Target, the coil containing protein from unclassified Caudoviricetes (possibly one domain of it): MNTKERIKEAVKAGVKIRSIADKAEVSYYRISSVVNPASYKSETKFDRFEEARINEALDNIKNAI

Starting binder, a nanobody (VHH) of 124 residues: QVQLVESGGGLVQPGGSLRLSCVASGFTFSSYSRVIVGWFRQAPGKEREGLSLISNSGSIYTSYSDSVKGRFTISRDNAKNTVYLQMNSLKPEDTAVYYCVAEIMVRGRPYYYWGQGTQVTVSS

In silico complex, binder last:
Amino acid sequence: MNTKERIKEAVKAGVKIRSIADKAEVSYYRISSVVNPASYKSETKFDRFEEARINEALDNIKNAI
Amino acid sequence: QVQLVESGGGLVQPGGSLRLSCVASGFTFSSYSRVIVGWFRQAPGKEREGLSLISNSGSIYTSYSDSVKGRFTISRDNAKNTVYLQMNSLKPEDTAVYYCVAEIMVRGRPYYYWGQGTQVTVSS
Repeated sequence: MNTKERIKEAVKAGVKIRSIADKAEVSYYRISSVVNPASYKSETKFDRFEEARINEALDNIKNAI
Repeated sequence: QVQLVESGGGLVQPGGSLRLSCVASGFTFSSYSRVIVGWFRQAPGKEREGLSLISNSGSIYTSYSDSVKGRFTISRDNAKNTVYLQMNSLKPEDTAVYYCVAEIMVRGRPYYYWGQGTQVTVSS
């Protein structure tokens, strides 16, 4: 499951966008653009380091519940 | 003062193996709340390609590019302040300079440090 799919699944399960953004140290709006793509002009593309921070954040959120 | 030094490159035949090491100095992996170390490579006339990343926090996160997935393995030894890239089933197209890169997050800002690179040549 790719990074964008993981973000969407976490939000569907009740994880807040701000929680992901804060833990990953990635802009709120870059995470929000994955969840609400119709609200944004262009598709967000994460670089490899951003992907690593997001996936690590999601792993840590999962382990905390 | 942060320095990354790669080693373990060399000449190897197709199908062979090499293990690259990246030794960090000027910091320890545990000194910062978030450090991600990765391997990149650049072949002559080609763009730099990211290969693999490994994180230092809670759950160890790793990633691989499709070009090396299943053949290369990234690992970390915090006691030695070292990150490794085990490269198996090497092909001529793996010939490149391999770079170790660290991303260190300080108060929400990323800082990037690159090693000088180590040459890997895969040839008959």

The site is mostly helical, with a hydrophobic patch beside a group of charges. Target F49 lies against binder I36, F40, L53, V101, E103 and Y112. Binder R34, in CDR1, forms salt bridges with target E25 and E56, while binder E103, in CDR3, pairs with target R53. From CDR2, binder S55 and S57 hydrogen-bond to target E56, and binder Y61 rests on the same helix.

Residues are numbered sequentially along each chain, not by an antibody scheme. All structures and binding outcomes here are computer predictions, not measurements. Each candidate is made from the best design so far, called the parent, and compared with it.

## Candidate 1

What happens when the starting binder takes R34Y, S55A and E103R?

Prediction: It becomes a much poorer predicted binder, with no reliable placement on the target. The edits remove the groups that pair with target E25, E56 and R53, and put a positive charge where the parent faces the positive target R53. Lost pairing and new repulsion are plausible causes, though their shares cannot be separated.

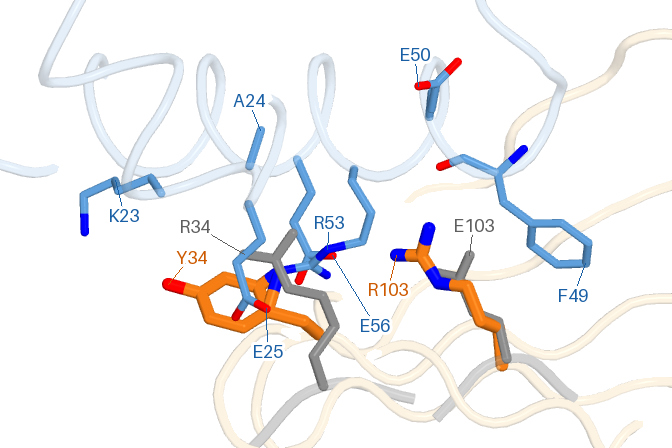
R34Y and E103R near target E25, F49, R53 and E56, with old side chains in gray, new ones in orange and target residues in blue. Here and below, any dashes link polar atoms that lie close in one sampled model; only those that persist from model to model count as bonds in the text.

## Candidate 2

How does the binder fare with two amides, R34Q and Y61N?

Prediction: This is a poorer predicted binder, and its position is uncertain. Glutamine cannot reproduce the salt bridges of binder R34, and asparagine lacks the ring that binder Y61 lays against target A52, N55 and E56. Either loss could matter.

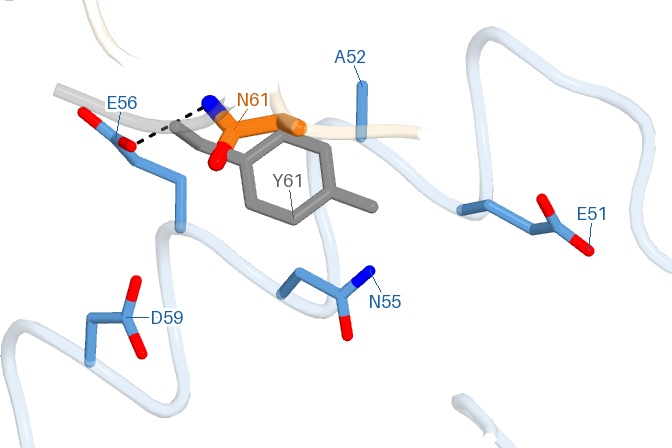
Y61N beside target A52, N55 and E56.

## Candidate 3

What do N56T in CDR2 and M105F and R107S in CDR3 do together?

Prediction: They give a poorer predicted binder. Binder F105 touches target E25 and R53, as methionine does, while positions 56 and 107 make little or no contact before or after. Elsewhere, binder R34 loses its hydrogen bond to the backbone of target A24, and binder I36 loses touch with target A52, suggesting a small shift in fit.

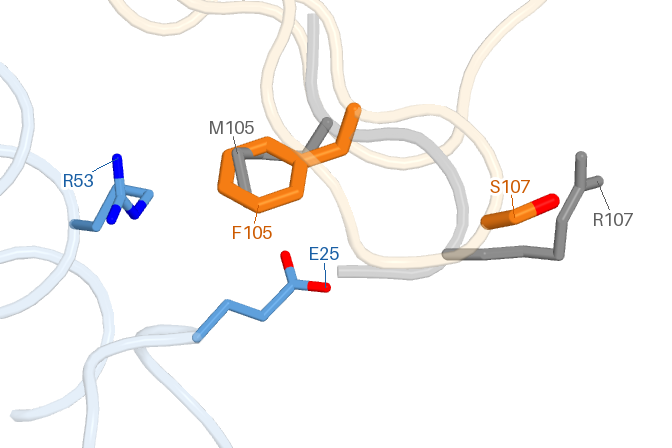
M105F and R107S with target E25 and R53.

## Candidate 4

What about M105F and R107S without N56T?

Prediction: The candidate is again a poorer predicted binder, so the decline does not require N56T. Binder F105 still meets target E25 and R53, binder S107 has no lasting contact, and the bond from binder R34 to target A24 is again missing.

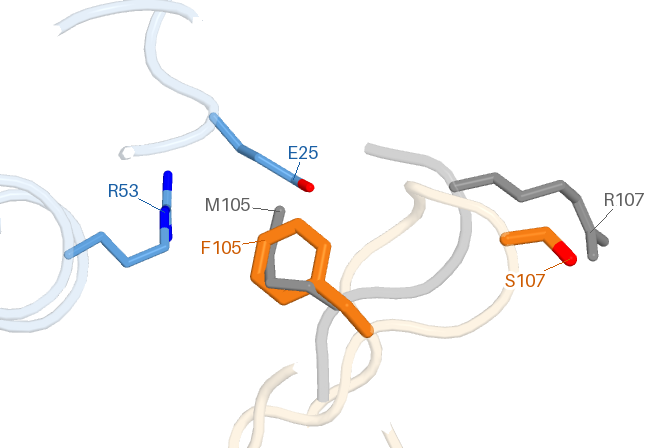
The M105F and R107S pair, shown with target E25 and R53.

## Candidate 5

What follows from combining S57G, E103D and M105R?

Prediction: The result is a poorer predicted binder with no dependable pose. Glycine removes a hydroxyl that bonds to target E56, and aspartate keeps the charge at binder position 103. Arginine at binder position 105 could attract target E25 but repel target R53, both of which the parent's methionine touches. No single edit can be blamed.

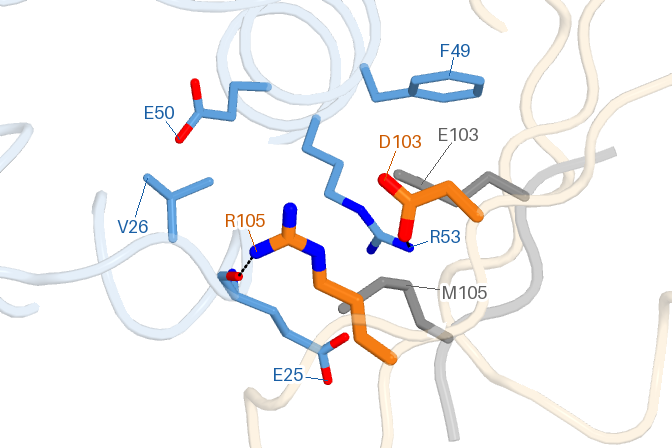
M105R and E103D near target E25, F49 and R53.

## Candidate 6

How does E103D do alongside S55V?

Prediction: This pair makes a far poorer predicted binder, whose contacts cannot be assigned with confidence. In the parent, binder S55 donates a hydrogen bond to target E56. Valine would put a branched, nonpolar group beside that carboxylate, which may be costly, but its effect is not separated from that of the shorter acid facing target R53.

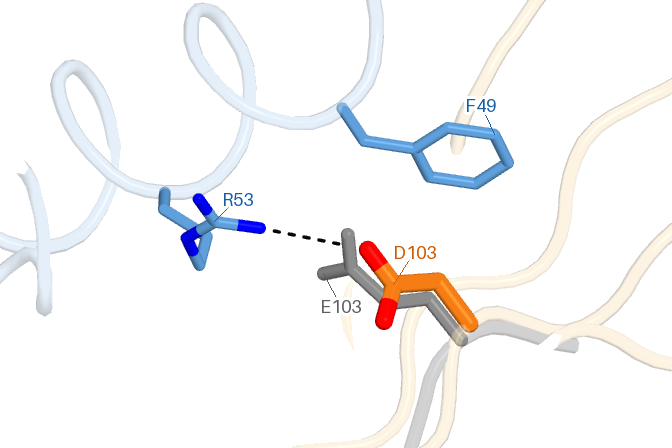
E103D beside target F49 and R53.

## Candidate 7

What does M105F do alone?

Prediction: It is enough to make a poorer predicted binder. The ring keeps methionine's contacts with target E25 and R53, while binder R34 once more loses its bond to target A24. A rigid aromatic group may fit this spot less well than an aliphatic chain, although the contacts do not settle the cause.

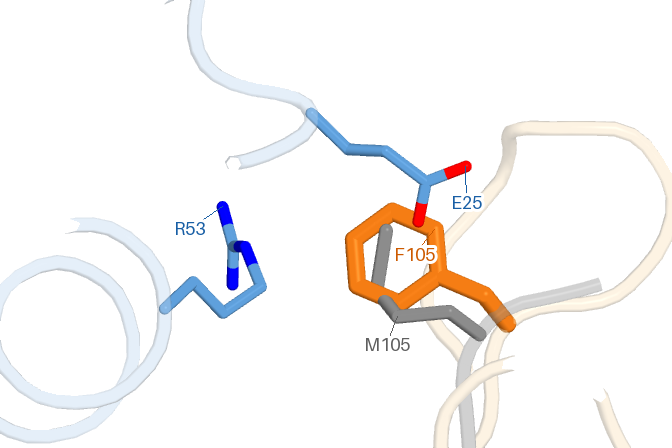
M105F next to target E25 and R53.

## Candidate 8

Where do R34L and S57N leave the design?

Prediction: It is a poorer predicted binder and finds no clear position on the target. Leucine can make neither arginine's salt bridges nor its side-chain hydrogen bonds to the target backbone, and S57N alters a partner of target E56. The loss of binder R34 is a reasonable suspect, though it is not tested alone.

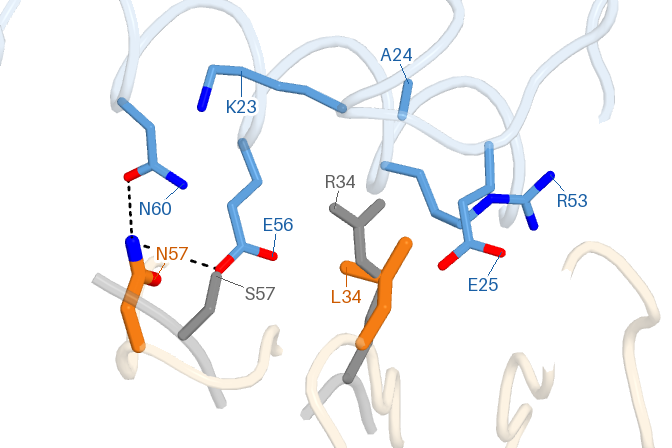
R34L and S57N with target K23, A24, E25, R53 and E56.

## Candidate 9

What is the effect of I36T, G58Q and E103I?

Prediction: A much poorer predicted binder results, with no trustworthy pose. Threonine offers less hydrophobic surface where binder I36 meets target F49 and A52, and isoleucine cannot form the salt bridge to target R53. Binder G58 has no regular contact to lose. Packing and charge pairing may be suffering together.

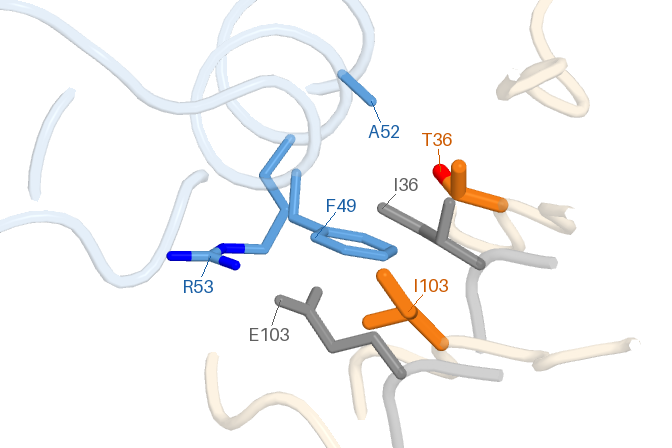
I36T and E103I near target F49, A52 and R53.

## Candidate 10

How does the single edit S57V compare with the parent?

Prediction: It is a comparable predicted binder, and the parent stays. Serine hydrogen-bonds to target E56, whereas valine only grazes it, so those bonds appear dispensable. The bond from binder R34 to target A24 also disappears, which suggests that its loss alone does not explain the M105F results.

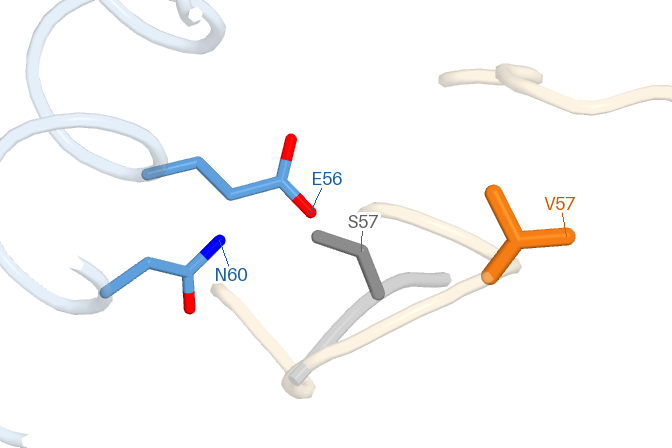
S57V beside target E56 and N60.

## Candidate 11

What happens with S33R in CDR1?

Prediction: The candidate is a better predicted binder. Serine has no lasting contact with the target, but the longer, positive arginine reaches target E25 and forms a salt bridge. The gain probably comes from bringing an unused position into the interface while the existing contacts hold. S33R is carried forward into the new parent.

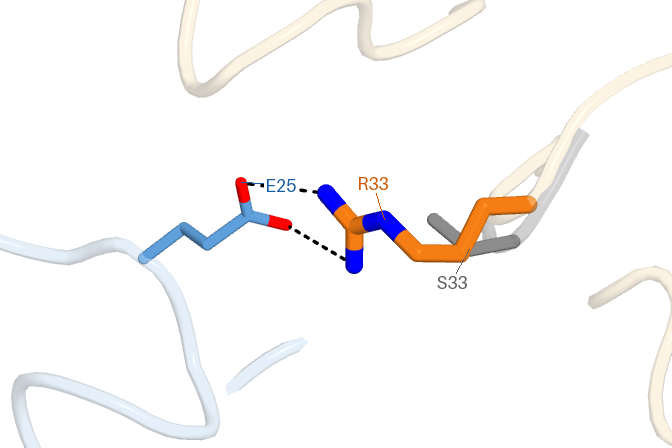
S33R with target E25.

## Candidate 12

What comes of N56T and G58S in CDR2?

Prediction: Together they yield a better predicted binder, and both are kept. Neither position holds a contact with the target before or after, although binder R33 gains a hydrogen bond to the backbone of target K23. A change in loop shape or flexibility is possible, but direct contacts at the edited positions offer no explanation.

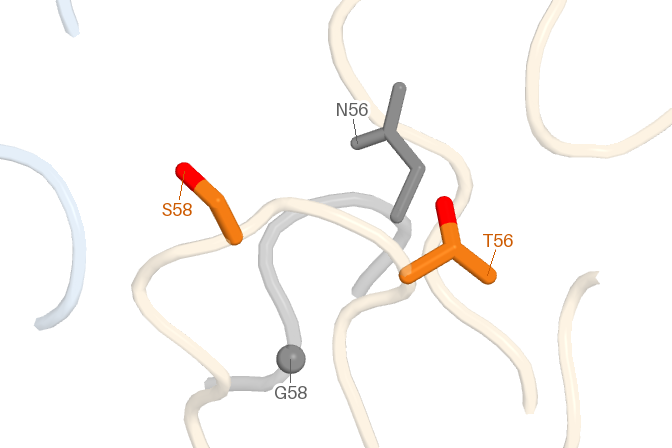
G58S and N56T, with the old binder laid onto the new pose and no target residue close enough to draw.

## Candidate 13

How does the parent respond to T28S, R33S and V106A?

Prediction: It turns into a poorer predicted binder. Returning binder position 33 to serine removes the salt bridge to target E25 and the bond to the backbone of target K23. Binder positions 28 and 106 make no consistent contact in either form, so R33S is the likeliest cause, in keeping with candidate 11.

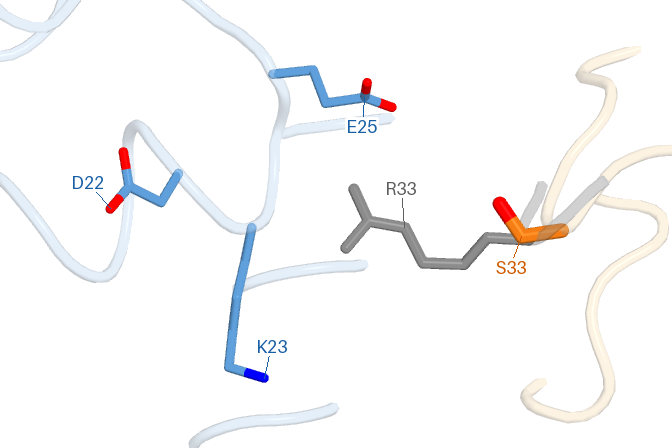
R33S near target D22, K23 and E25.

## Candidate 14

What if R33N is paired with Y61L?

Prediction: This is a far poorer predicted binder. Binder N33 loses arginine's hold on target K23 and E25. Binder L61 still touches target E56 but no longer covers target A52 and N55. Contacts from binder I36 to target A52 and from binder S59 to target N60 also go. The drop is larger than in candidate 13, hinting that tyrosine's broad ring matters, though Y61L is not isolated.

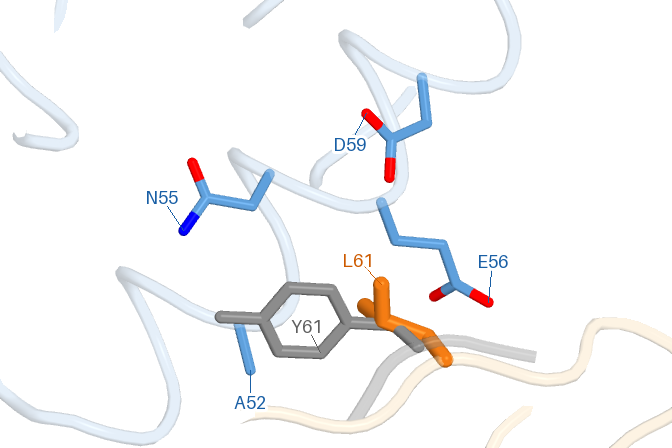
Y61L with target A52, N55, E56 and D59.

## Candidate 15

What does an aromatic side chain do at position 33, with R33F?

Prediction: It gives about as good a predicted binder as the parent, which keeps R33. Phenylalanine gives up the salt bridge and the backbone hydrogen bond but lies against target E25. Since serine and asparagine make no lasting contact there, reaching the target seems to matter more at this position than carrying a charge.

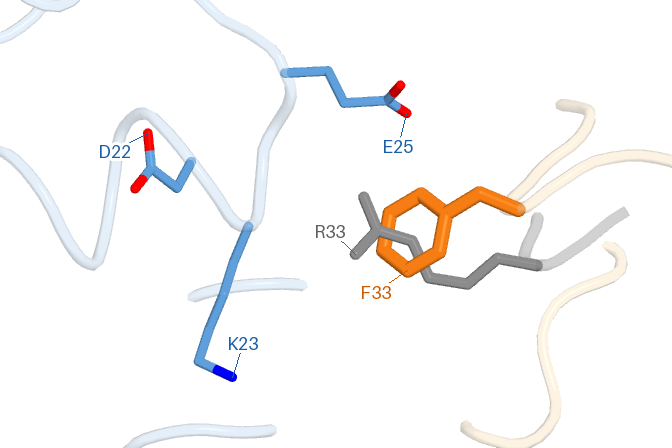
R33F beside target D22, K23 and E25.

## Candidate 16

How do I60G, E103D and M105I fare as a set?

Prediction: They produce a better predicted binder, and all three pass into the parent. Binder D103 retains the contact with target F49 and the salt bridge to target R53. Binder I105 still meets target E25 and R53, and binder position 60 stays out of regular contact.

The contact changes lie elsewhere. Binder Y112 gains a hydrogen bond to target D47, binder S59 trades its bond to target N60 for contact with target E56, and binder R33 rests against target E25 without the salt bridge. The interface may be settling differently, but no one edit earns the credit. E103D, also present in candidates 5 and 6, is evidently tolerated in this company.

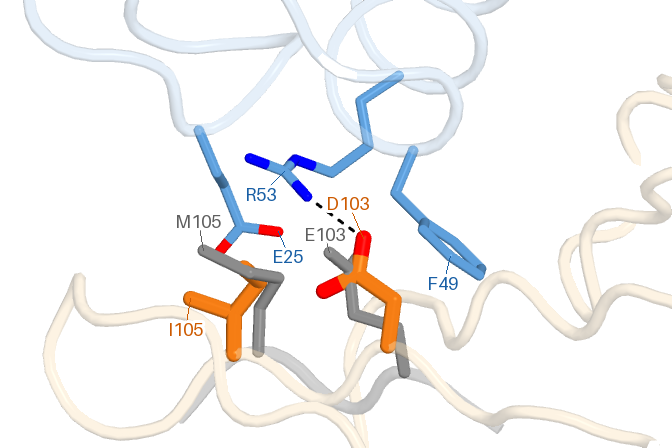
E103D and M105I with target E25, F49 and R53.

## Candidate 17

What results from G38M, D103F and Y112V?

Prediction: The candidate is a much poorer predicted binder and cannot be placed reliably. All three positions border target F49 in the parent. Methionine and phenylalanine may crowd that ring, while valine offers it less surface. The edits also remove the acid that pairs with target R53 and the tyrosine that bonds to target D47.

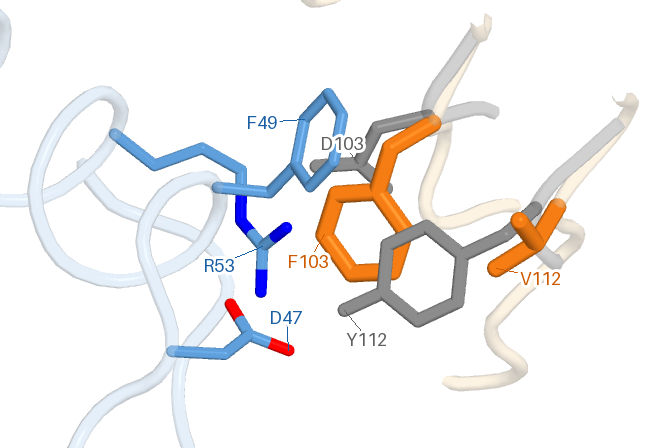
D103F and Y112V near target D47, F49 and R53, with the candidate laid onto the parent's pose.

## Candidate 18

What do two acidic edits in CDR1, R34D and I36E, bring?

Prediction: They make a far poorer predicted binder with no settled pose. R34D puts a negative charge where arginine pairs with target E25 and E56. I36E puts another where isoleucine lies against target F49, A52 and R53. Repulsion and the cost of burying a charge are both likely contributors.

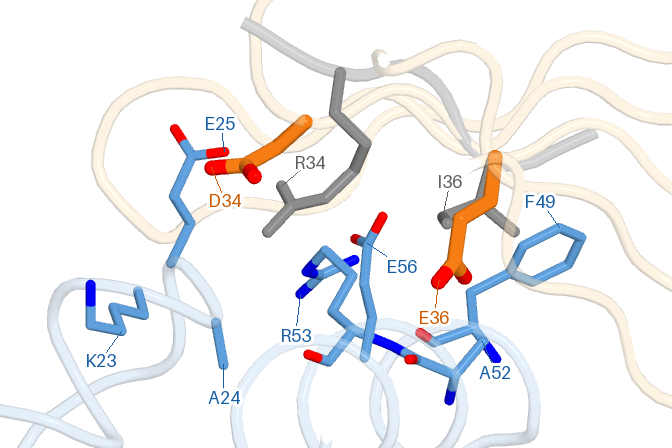
I36E and R34D near target E25, F49, A52, R53 and E56, with the candidate laid onto the parent's pose.

## The resulting design

Which design comes out best?

Candidate 16 does, carrying S33R, N56T, G58S, I60G, E103D and M105I. It is a far better predicted binder than the start, and its interface is modelled with confidence.

Its sequence: QVQLVESGGGLVQPGGSLRLSCVASGFTFSSYRRVIVGWFRQAPGKEREGLSLISTSSSGYTSYSDSVKGRFTISRDNAKNTVYLQMNSLKPEDTAVYYCVADIIVRGRPYYYWGQGTQVTVSS

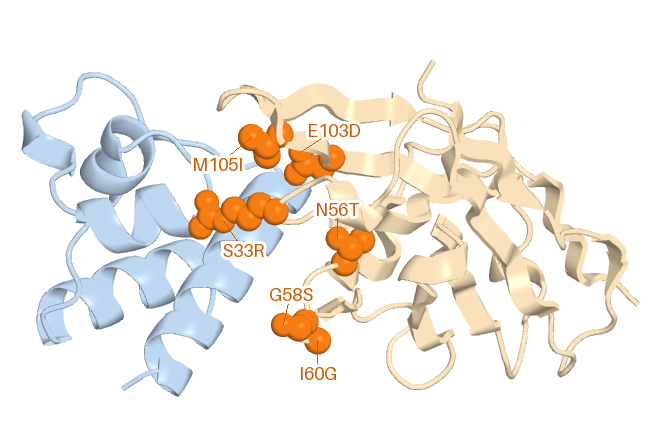
The whole final complex, with the target in pale blue, the binder in pale orange and side chains that differ from the start as orange spheres.

## What does this target want from a binder?

The predictions favor a largely hydrophobic pocket around target F49, supplied by binder I36, F40, L53, V101 and Y112, with binder Y61 spread over target A52, N55 and E56. Support for binder F40, L53 and V101 comes from the modelled structure alone, since they are never edited.

Beside that pocket, they favor matched charges: arginine at binder position 34 for target E25 and E56, and an acid, aspartate in the best design, at binder position 103 for target R53. Binder S55 offers target E56 a small hydrogen-bond donor. Every candidate that gives up one of these features is a poorer predicted binder, though each carries other edits too.

At the binder's edges, position 33 does best with a side chain large enough to reach target E25, either arginine or phenylalanine. Position 105 suits methionine or, with its accompanying edits, isoleucine, and position 57 accepts serine or valine. Binder T56 and S58 help as a pair without any steady contact of their own.

The predictions argue against phenylalanine at binder position 105 and short polar side chains at 33. On the evidence of combined edits, they also disfavor placing like charges opposite target E25, E56 or R53, adding polarity or bulk inside the pocket for target F49, and trading binder Y61 or Y112 for smaller side chains.